Client: Which surface of the target does this binder cover?

Consultant: A face of beta strands on the S-adenosylmethionine decarboxylase proenzyme from a Bdellovibrionales bacterium. The 63-residue minibinder lays two helices across it. All structures and outcomes here are computed, not measured.

Client: The target sequence is: MNLDPDMSPESEEFEHLLGLHTIVEYIGAEREVIAHASALEPILLEAVRVCGATYIDHRVNQFVPYGASGVVLIAESHISFHSWPEHCYMAMDLFTCNLSMDASGAVQYVADRIGAERFESRVLKRGF

The starting binder is: QNEDRLDRLFERFYELSDQLMTASEEEEERLAARRHYTAQLIAAEMLRRHRRRKGGSAARAAQ

Predicted starting complex, target first:
Amino acid sequence: MNLDPDMSPESEEFEHLLGLHTIVEYIGAEREVIAHASALEPILLEAVRVCGATYIDHRVNQFVPYGASGVVLIAESHISFHSWPEHCYMAMDLFTCNLSMDASGAVQYVADRIGAERFESRVLKRGF
Amino acid sequence: QNEDRLDRLFERFYELSDQLMTASEEEEERLAARRHYTAQLIAAEMLRRHRRRKGGSAARAAQ
């Protein structure tokens, strides 16, 4: 494997590796699921388990008339999200400082549980 | 006011999320970046509070 040349100090800034940022757009999600914090909260907490992260805390807000946003704090960093039920859409961001965590499993699990027709994701490096 | 810093950060996060719902294509990237940065501040504040409650058991992983 020739992946080791990519470990330049500058690219991680890295007197710390702050991590990888997975940015997800869930499209065509089920409105009834993403409209309610009470439905989303357990899905997101289970996604933490799916990716192998250690849960610490979370805070989720329910909007009026519907929609939710929040942050789930994990030992490896955090997950944030916001749903727009009127557009059948949810945005999710997952940060991890541990490259061996597989965020893609959590991303897929959330897509399945909210009934998204598809999702688009990208991964950015964070650090300095 | 005894405004809780974490509550203020969530209000900002919510405001940016609202703005994204009606944002033009020109503003989407900028507003998304600002919302993302606000979420980082929220996570940092949540971690700081967690460390005070638990004696900082997660602190060794943070920078």
């Amino acid at each position: 494997m020739n992946l080791d040349p990519d470990m330049s100090p500058e690219s991680e800034e890295f007197e710390h590796l702050l991590g990888l940022h997975t940015i997800v757009e869930y499209i065509g999600a089920e409105r009834e699921v993403i409209a309610h914090a009470s439905a989303l909260e357990p899905i997101l907490l289970e996604a933490v388990r799916v990716c192998g992260a250690t849960y610490i805390d979370h805070r989720v807000n329910q909007f009026v008339p519907y929609g939710a946003s929040g942050v789930v704090l994990i030992a490896e960093s955090h997950i944030s999200f916001h749903s727009w039920p009127e557009h059948c859409y949810m945005a999710m961001d997952l940060f991890t400082c541990n490259l061996s965590m597989d965020a893609s499993g959590a991303v897929q699990y959330v897509a399945d549980r909210i009934g998204a027709e598809r999702f688009e994701s990208r991964v950015l490096k964070r650090g300095f | 006011q005894n405004e809780d810093r974490l509550d203020r950060l969530f209000e900002r996060f919510y405001e940016l999320s609202d703005q994204l719902m009606t944002a033009s294509e020109e503003e989407e990237e900028r507003l998304a970046a600002r919302r993302h940065y606000t979420a980082q501040l929220i996570a940092a504040e949540m971690l700081r509070r967690h460390r005070r409650r638990k004696g900082g058991s997660a602190a060794r992983a943070a920078q």

What happens to binding in the H36F, I42F mutant?

Consultant: It likely goes down. On the binder's second helix, His36 rests against target His21 and Phe95, and Ile42 against target Val71. The mutant cannot be placed reliably, and neither phenylalanine can be blamed alone.

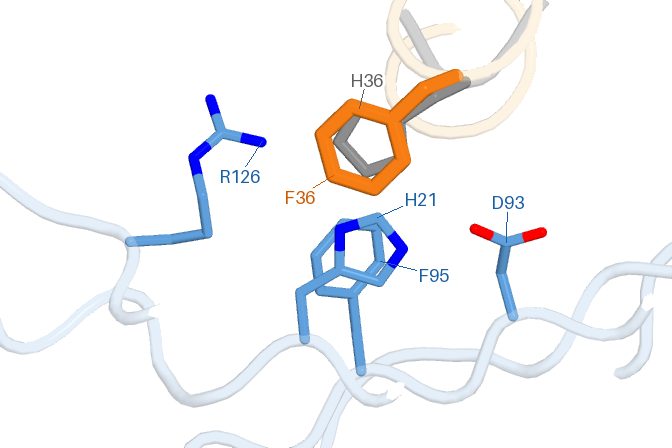
H36F overlaid on the earlier pose, with the old side chain gray, the new one orange, and target His21, Asp93, Phe95 and Arg126 blue. Dashes in these pictures mark polar contacts in a single prediction; some don't hold up in repeat predictions, and the text doesn't count them.

Client: What do F13V, A39L and M46F do to the strength of the complex?

Consultant: They are predicted to weaken it greatly. Binder Phe13 covers target Ser69 and Ser80, Ala39 grazes target His78 and Ser80, and Met46 nestles among target Asp57, His58, Val71 and Leu73. Reshaping all three may spoil the fit, though the new contacts are uncertain.

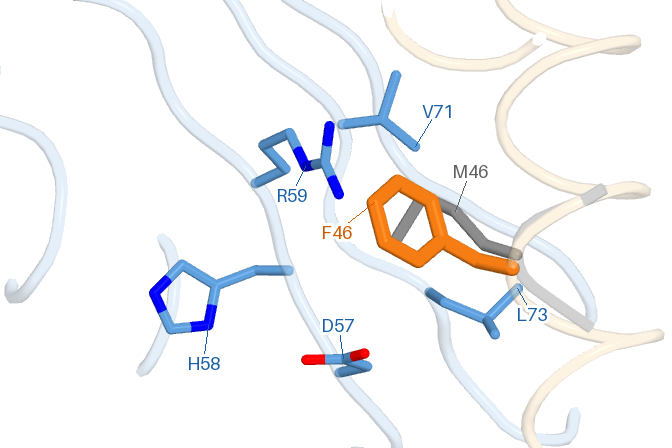
M46F overlaid on the earlier pose, beside target Asp57, His58, Val71 and Leu73.

Client: Are Y14E and S17E expected to increase affinity?

Consultant: No, a decrease is expected. On the first helix, Tyr14 leans on target Phe63, and Ser17 hydrogen-bonds to target His82. With both as glutamate, no dependable binding arrangement emerges.

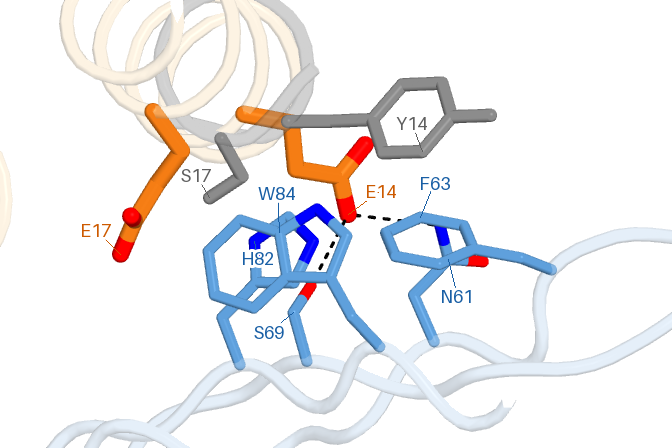
Y14E and S17E near target Phe63, Ser69, His82 and Trp84.

Client: Is the interaction likely to be reinforced by M46W and L47V?

Consultant: No, likely undermined. Binder Met46 and Leu47 both press on target Leu73. Tryptophan may be too bulky and valine too short, but the mutant's position is unclear.

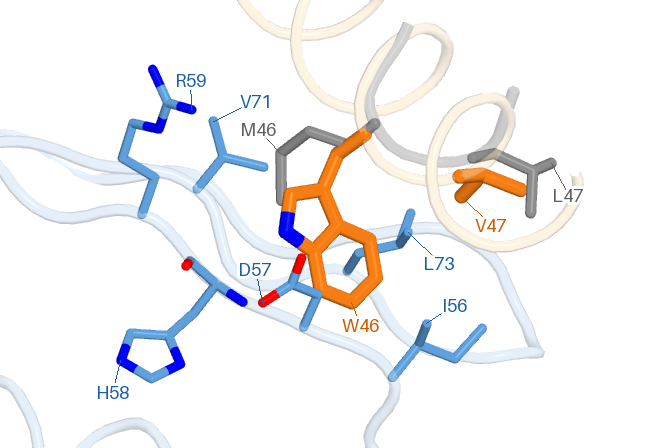
M46W and L47V overlaid on the earlier pose, near target His58, Val71 and Leu73.

Client: Does the Y14F, L47P mutant outperform the running best?

Consultant: No, it is predicted to underperform, without a settled placement. Binder position 14, originally on target Phe63, loses only a hydroxyl. Proline removes the leucine that meets target Leu73 and could also disrupt the second helix.

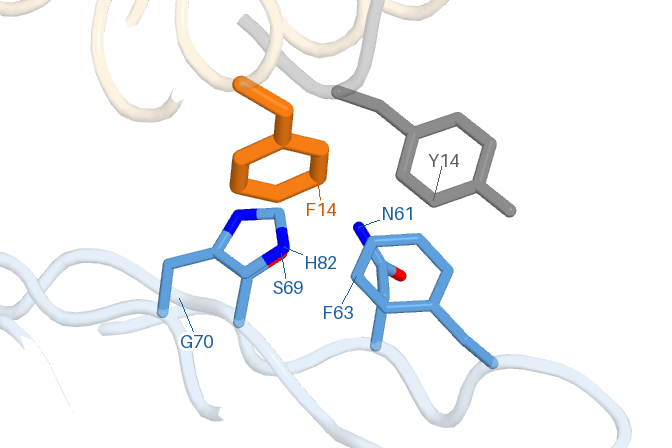
Y14F near target Asn61, Phe63, Ser69 and His82.

Client: Is the L6I, F10L, L47M mutant predicted to be the better binder?

Consultant: No, predicted worse. Binder Leu6 and Phe10 lie against target Arg59, with the ring also covering target Gly70 and Val71, while Leu47 meets target Leu73. All three stay hydrophobic, so shape may matter, though no trustworthy model shows how.

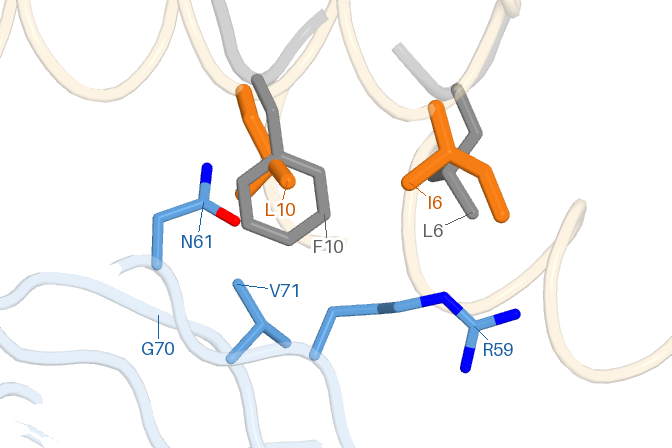
F10L and L6I beside target Arg59, Gly70 and Val71.

Client: What happens to binding with A39H, I42M and Q63T?

Consultant: It likely drops. Binder Ala39 sits near target His78 and Ser80, Ile42 touches target Val71, and Gln63, at the binder's tail, has no lasting partner. How the mutant docks is unresolved, leaving the loss unexplained.

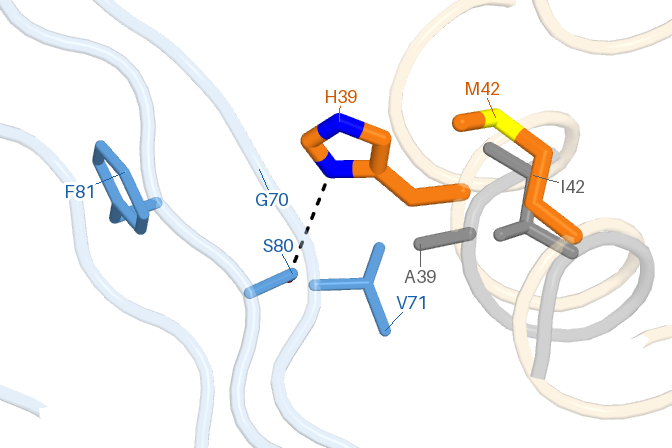
A39H and I42M near target Val71, Ser80 and Phe81.

Client: What do F10L, M21F and L47K do to the complex?

Consultant: They are expected to weaken it. Binder Met21 rests on target Trp84. The other two mutations remove the ring over target Gly70 and put a charge where leucine meets target Leu73. Either could hurt, but the new geometry is uncertain.

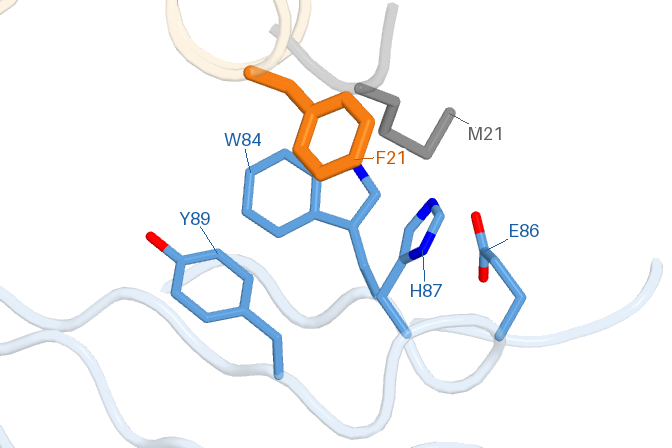
M21F beside target Trp84, His87 and Tyr89.

Client: Is L6V expected to increase affinity?

Consultant: No, a decrease is expected, so the starting design remains the running best. The mutant has no reliable placement, but valine may be too short to reach target Arg59 as binder Leu6 does.

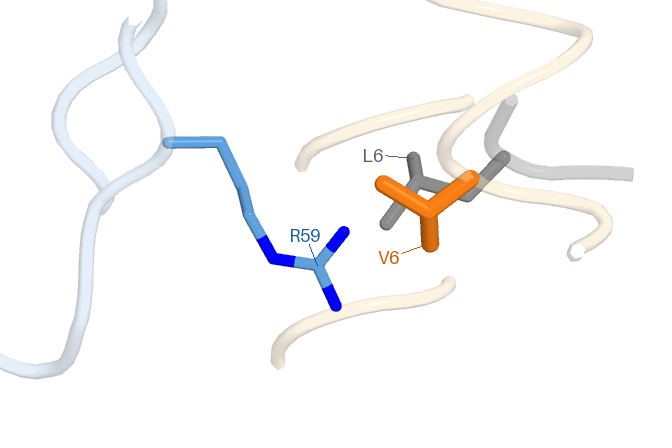
L6V beside target Arg59.

Client: Is Y14E alone likely to reinforce the interaction?

Consultant: Yes, likely by a large margin, and it becomes the running best. Binder Glu14 keeps tyrosine's contact with target Phe63, adds target His82, and hydrogen-bonds to target Asn61 and Ser69. A carboxylate seems to suit these polar neighbours. Binder Phe13, Ser17 and Met21 also gain packing against target Phe81, Trp84 and Tyr89, respectively. This points to S17E as the harmful mutation in the earlier pair, perhaps through crowding at target His82.

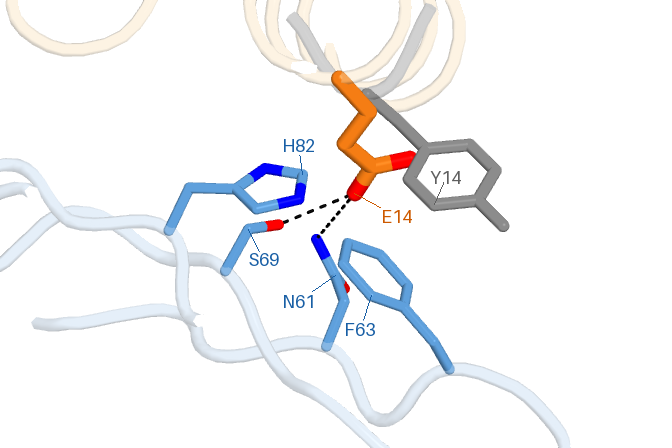
Y14E among target Asn61, Phe63, Ser69 and His82.

Client: Does adding D7E, F10H and F13Y beat the running best?

Consultant: No, it is predicted to fall far short, with no clear docking arrangement. Binder Asp7 forms a salt bridge with target Arg59, Phe10 covers target Gly70 and Val71, and Phe13 meets target Ser69, Ser80 and Phe81. A longer acid and more polar rings may disturb that fit.

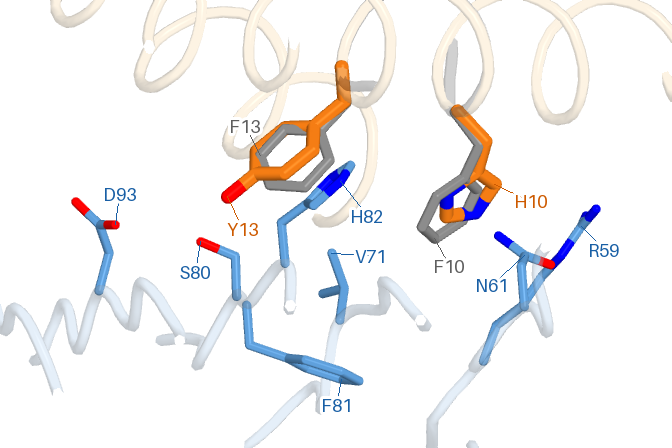
F13Y and F10H overlaid on the earlier pose, near target Arg59, Val71, Ser80 and Phe81.

Client: Is the M21F, A32Q, H36F mutant predicted to bind better?

Consultant: Yes, predicted better, and all three carry forward. Binder Phe21 keeps methionine's partners, target Trp84, His87 and Tyr89, an aromatic cluster that plausibly suits a ring. Gln32 brushes target Ile23, Asp93 and Arg122, where alanine has no steady contact. Phe36 retains target His21 and Phe95 and adds Arg126. The gain comes despite binder Glu28 nearing the like-charged target Glu25. M21F and H36F each appear in earlier losing mutants, so context seems to matter, and no single mutation earns the credit.

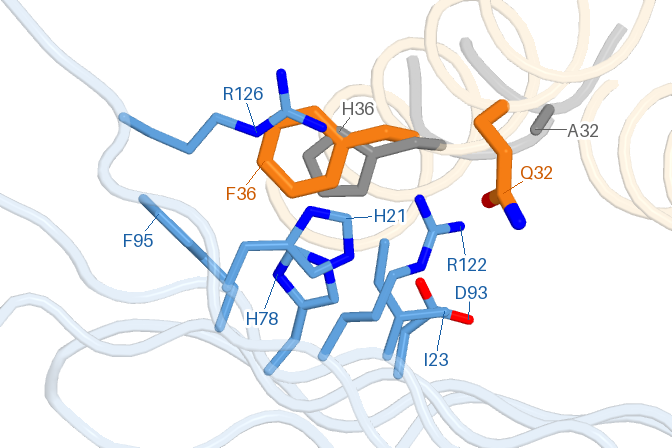
H36F and A32Q near target His21, Ile23, Asp93, Phe95 and Arg126.

Client: What happens to binding with A33D and R35H?

Consultant: It likely goes up, giving a new running best. Binder position 33, previously unpartnered, forms a salt bridge with target Arg126. His35 gives up arginine's salt bridge to target Asp93 and only skims it. Binder Gln32 settles onto target Ile23, and the like-charge approach to target Glu25 disappears. Together these may outweigh the lost bridge.

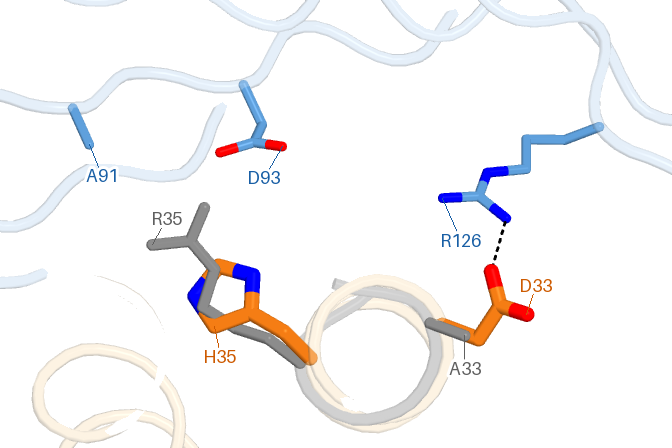
R35H and A33D near target Asp93 and Arg126.

Client: What do E28W, D33Y and A39T do to the complex's strength?

Consultant: Nothing notable is predicted, so they are not kept. Binder Glu28 and Asp33 lose their salt bridges to target Arg122 and Arg126. Instead, Trp28 lies on target Ile23 and Arg122, while Tyr33 merely grazes target Arg126. Binder Thr39 and Gln32 gain hydrogen bonds to target His78 and Asp93, respectively, and Glu14 loses packing on target Ser69. Gains and losses appear to cancel.

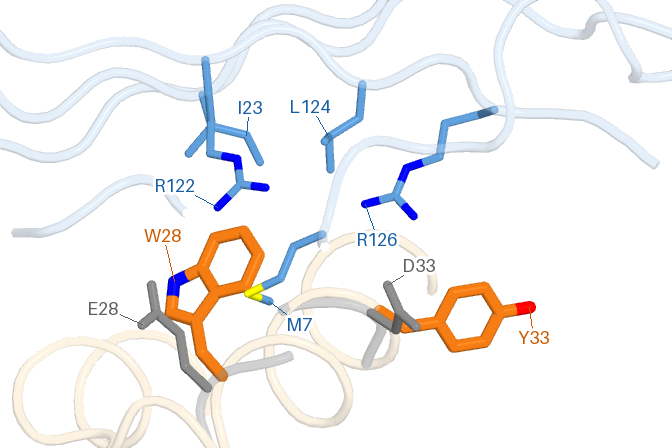
E28W and D33Y near target Ile23, Arg122 and Arg126.

Client: Are Y37H and A62L expected to increase affinity?

Consultant: No change is expected, and the running best stands. Neither binder position, one in the second helix and one in the tail, steadily touches the target before or after.

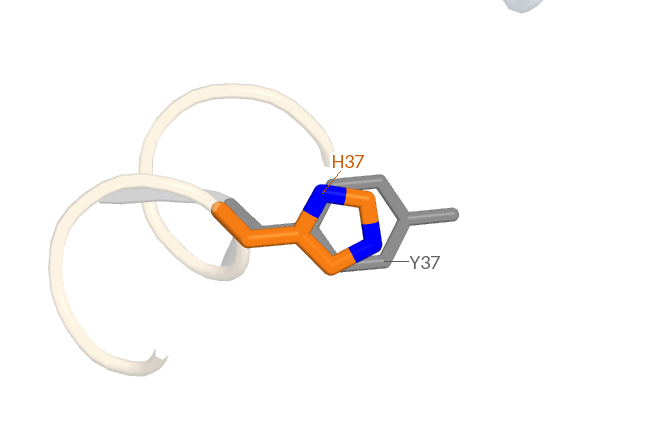
Y37H, with no target residue near enough to draw.

Client: Is F13K likely to reinforce the interaction?

Consultant: No, it is likely left as is, and the mutation is dropped. Binder Phe13 rests on target Ser80, whereas lysine lies against target Val71 and hydrogen-bonds to the backbone of target Phe81, perhaps making up for the ring. Binder Glu28 again approaches target Glu25.

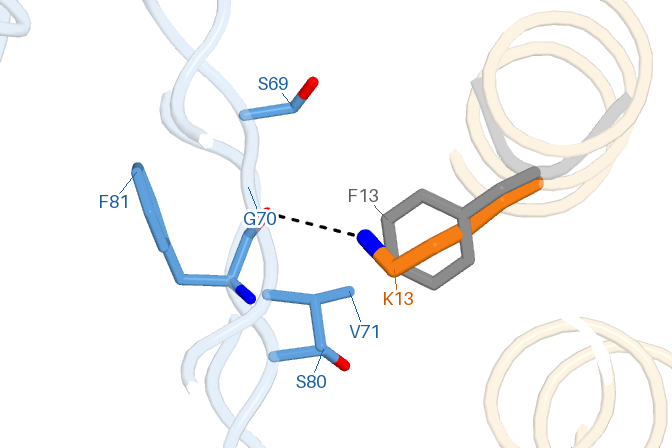
F13K near target Val71, Ser80 and Phe81.

Client: Which design is best overall?

Consultant: The one carrying Y14E, M21F, A32Q, A33D, R35H and H36F, predicted to bind far better than the start, with a confidently modelled interface: QNEDRLDRLFERFEELSDQLFTASEEEEERLQDRHFYTAQLIAAEMLRRHRRRKGGSAARAAQ

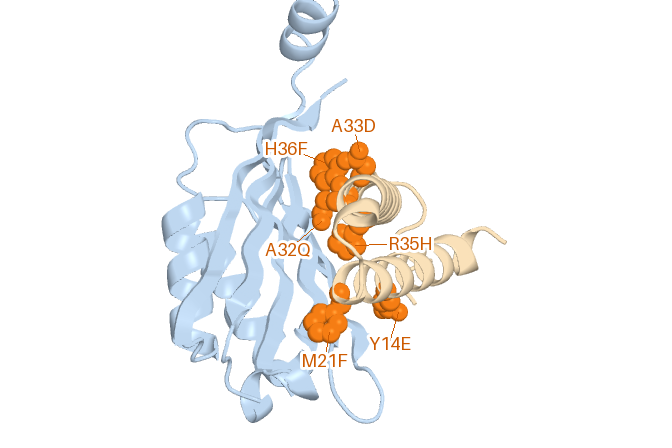
The final complex, with the target pale blue, the binder pale orange and the changed side chains as orange spheres.

Client: So what does this target want from a binder?

Consultant: On the first helix, the predictions most clearly favor glutamate at 14, facing target Phe63, Ser69 and His82. They also favor keeping Leu6, Asp7 and Phe10 around target Arg59, a small serine at 17, and a hydrophobic residue such as phenylalanine at 21 against target Trp84. Binder position 13 accepts phenylalanine or lysine.

On the second helix, they favor acids at 28 and 33 opposite target Arg122 and Arg126, alongside binder Gln32, His35 and Phe36, though that support comes from combined mutations. The binder's aliphatic Ile42, Met46 and Leu47 cover target Val71 and Leu73.

They argue against valine at binder position 6 and glutamate at 17. More tentatively, because these come only in combinations, they disfavor replacing Phe10, putting aromatic rings at 42 or 46, and exchanging Leu47.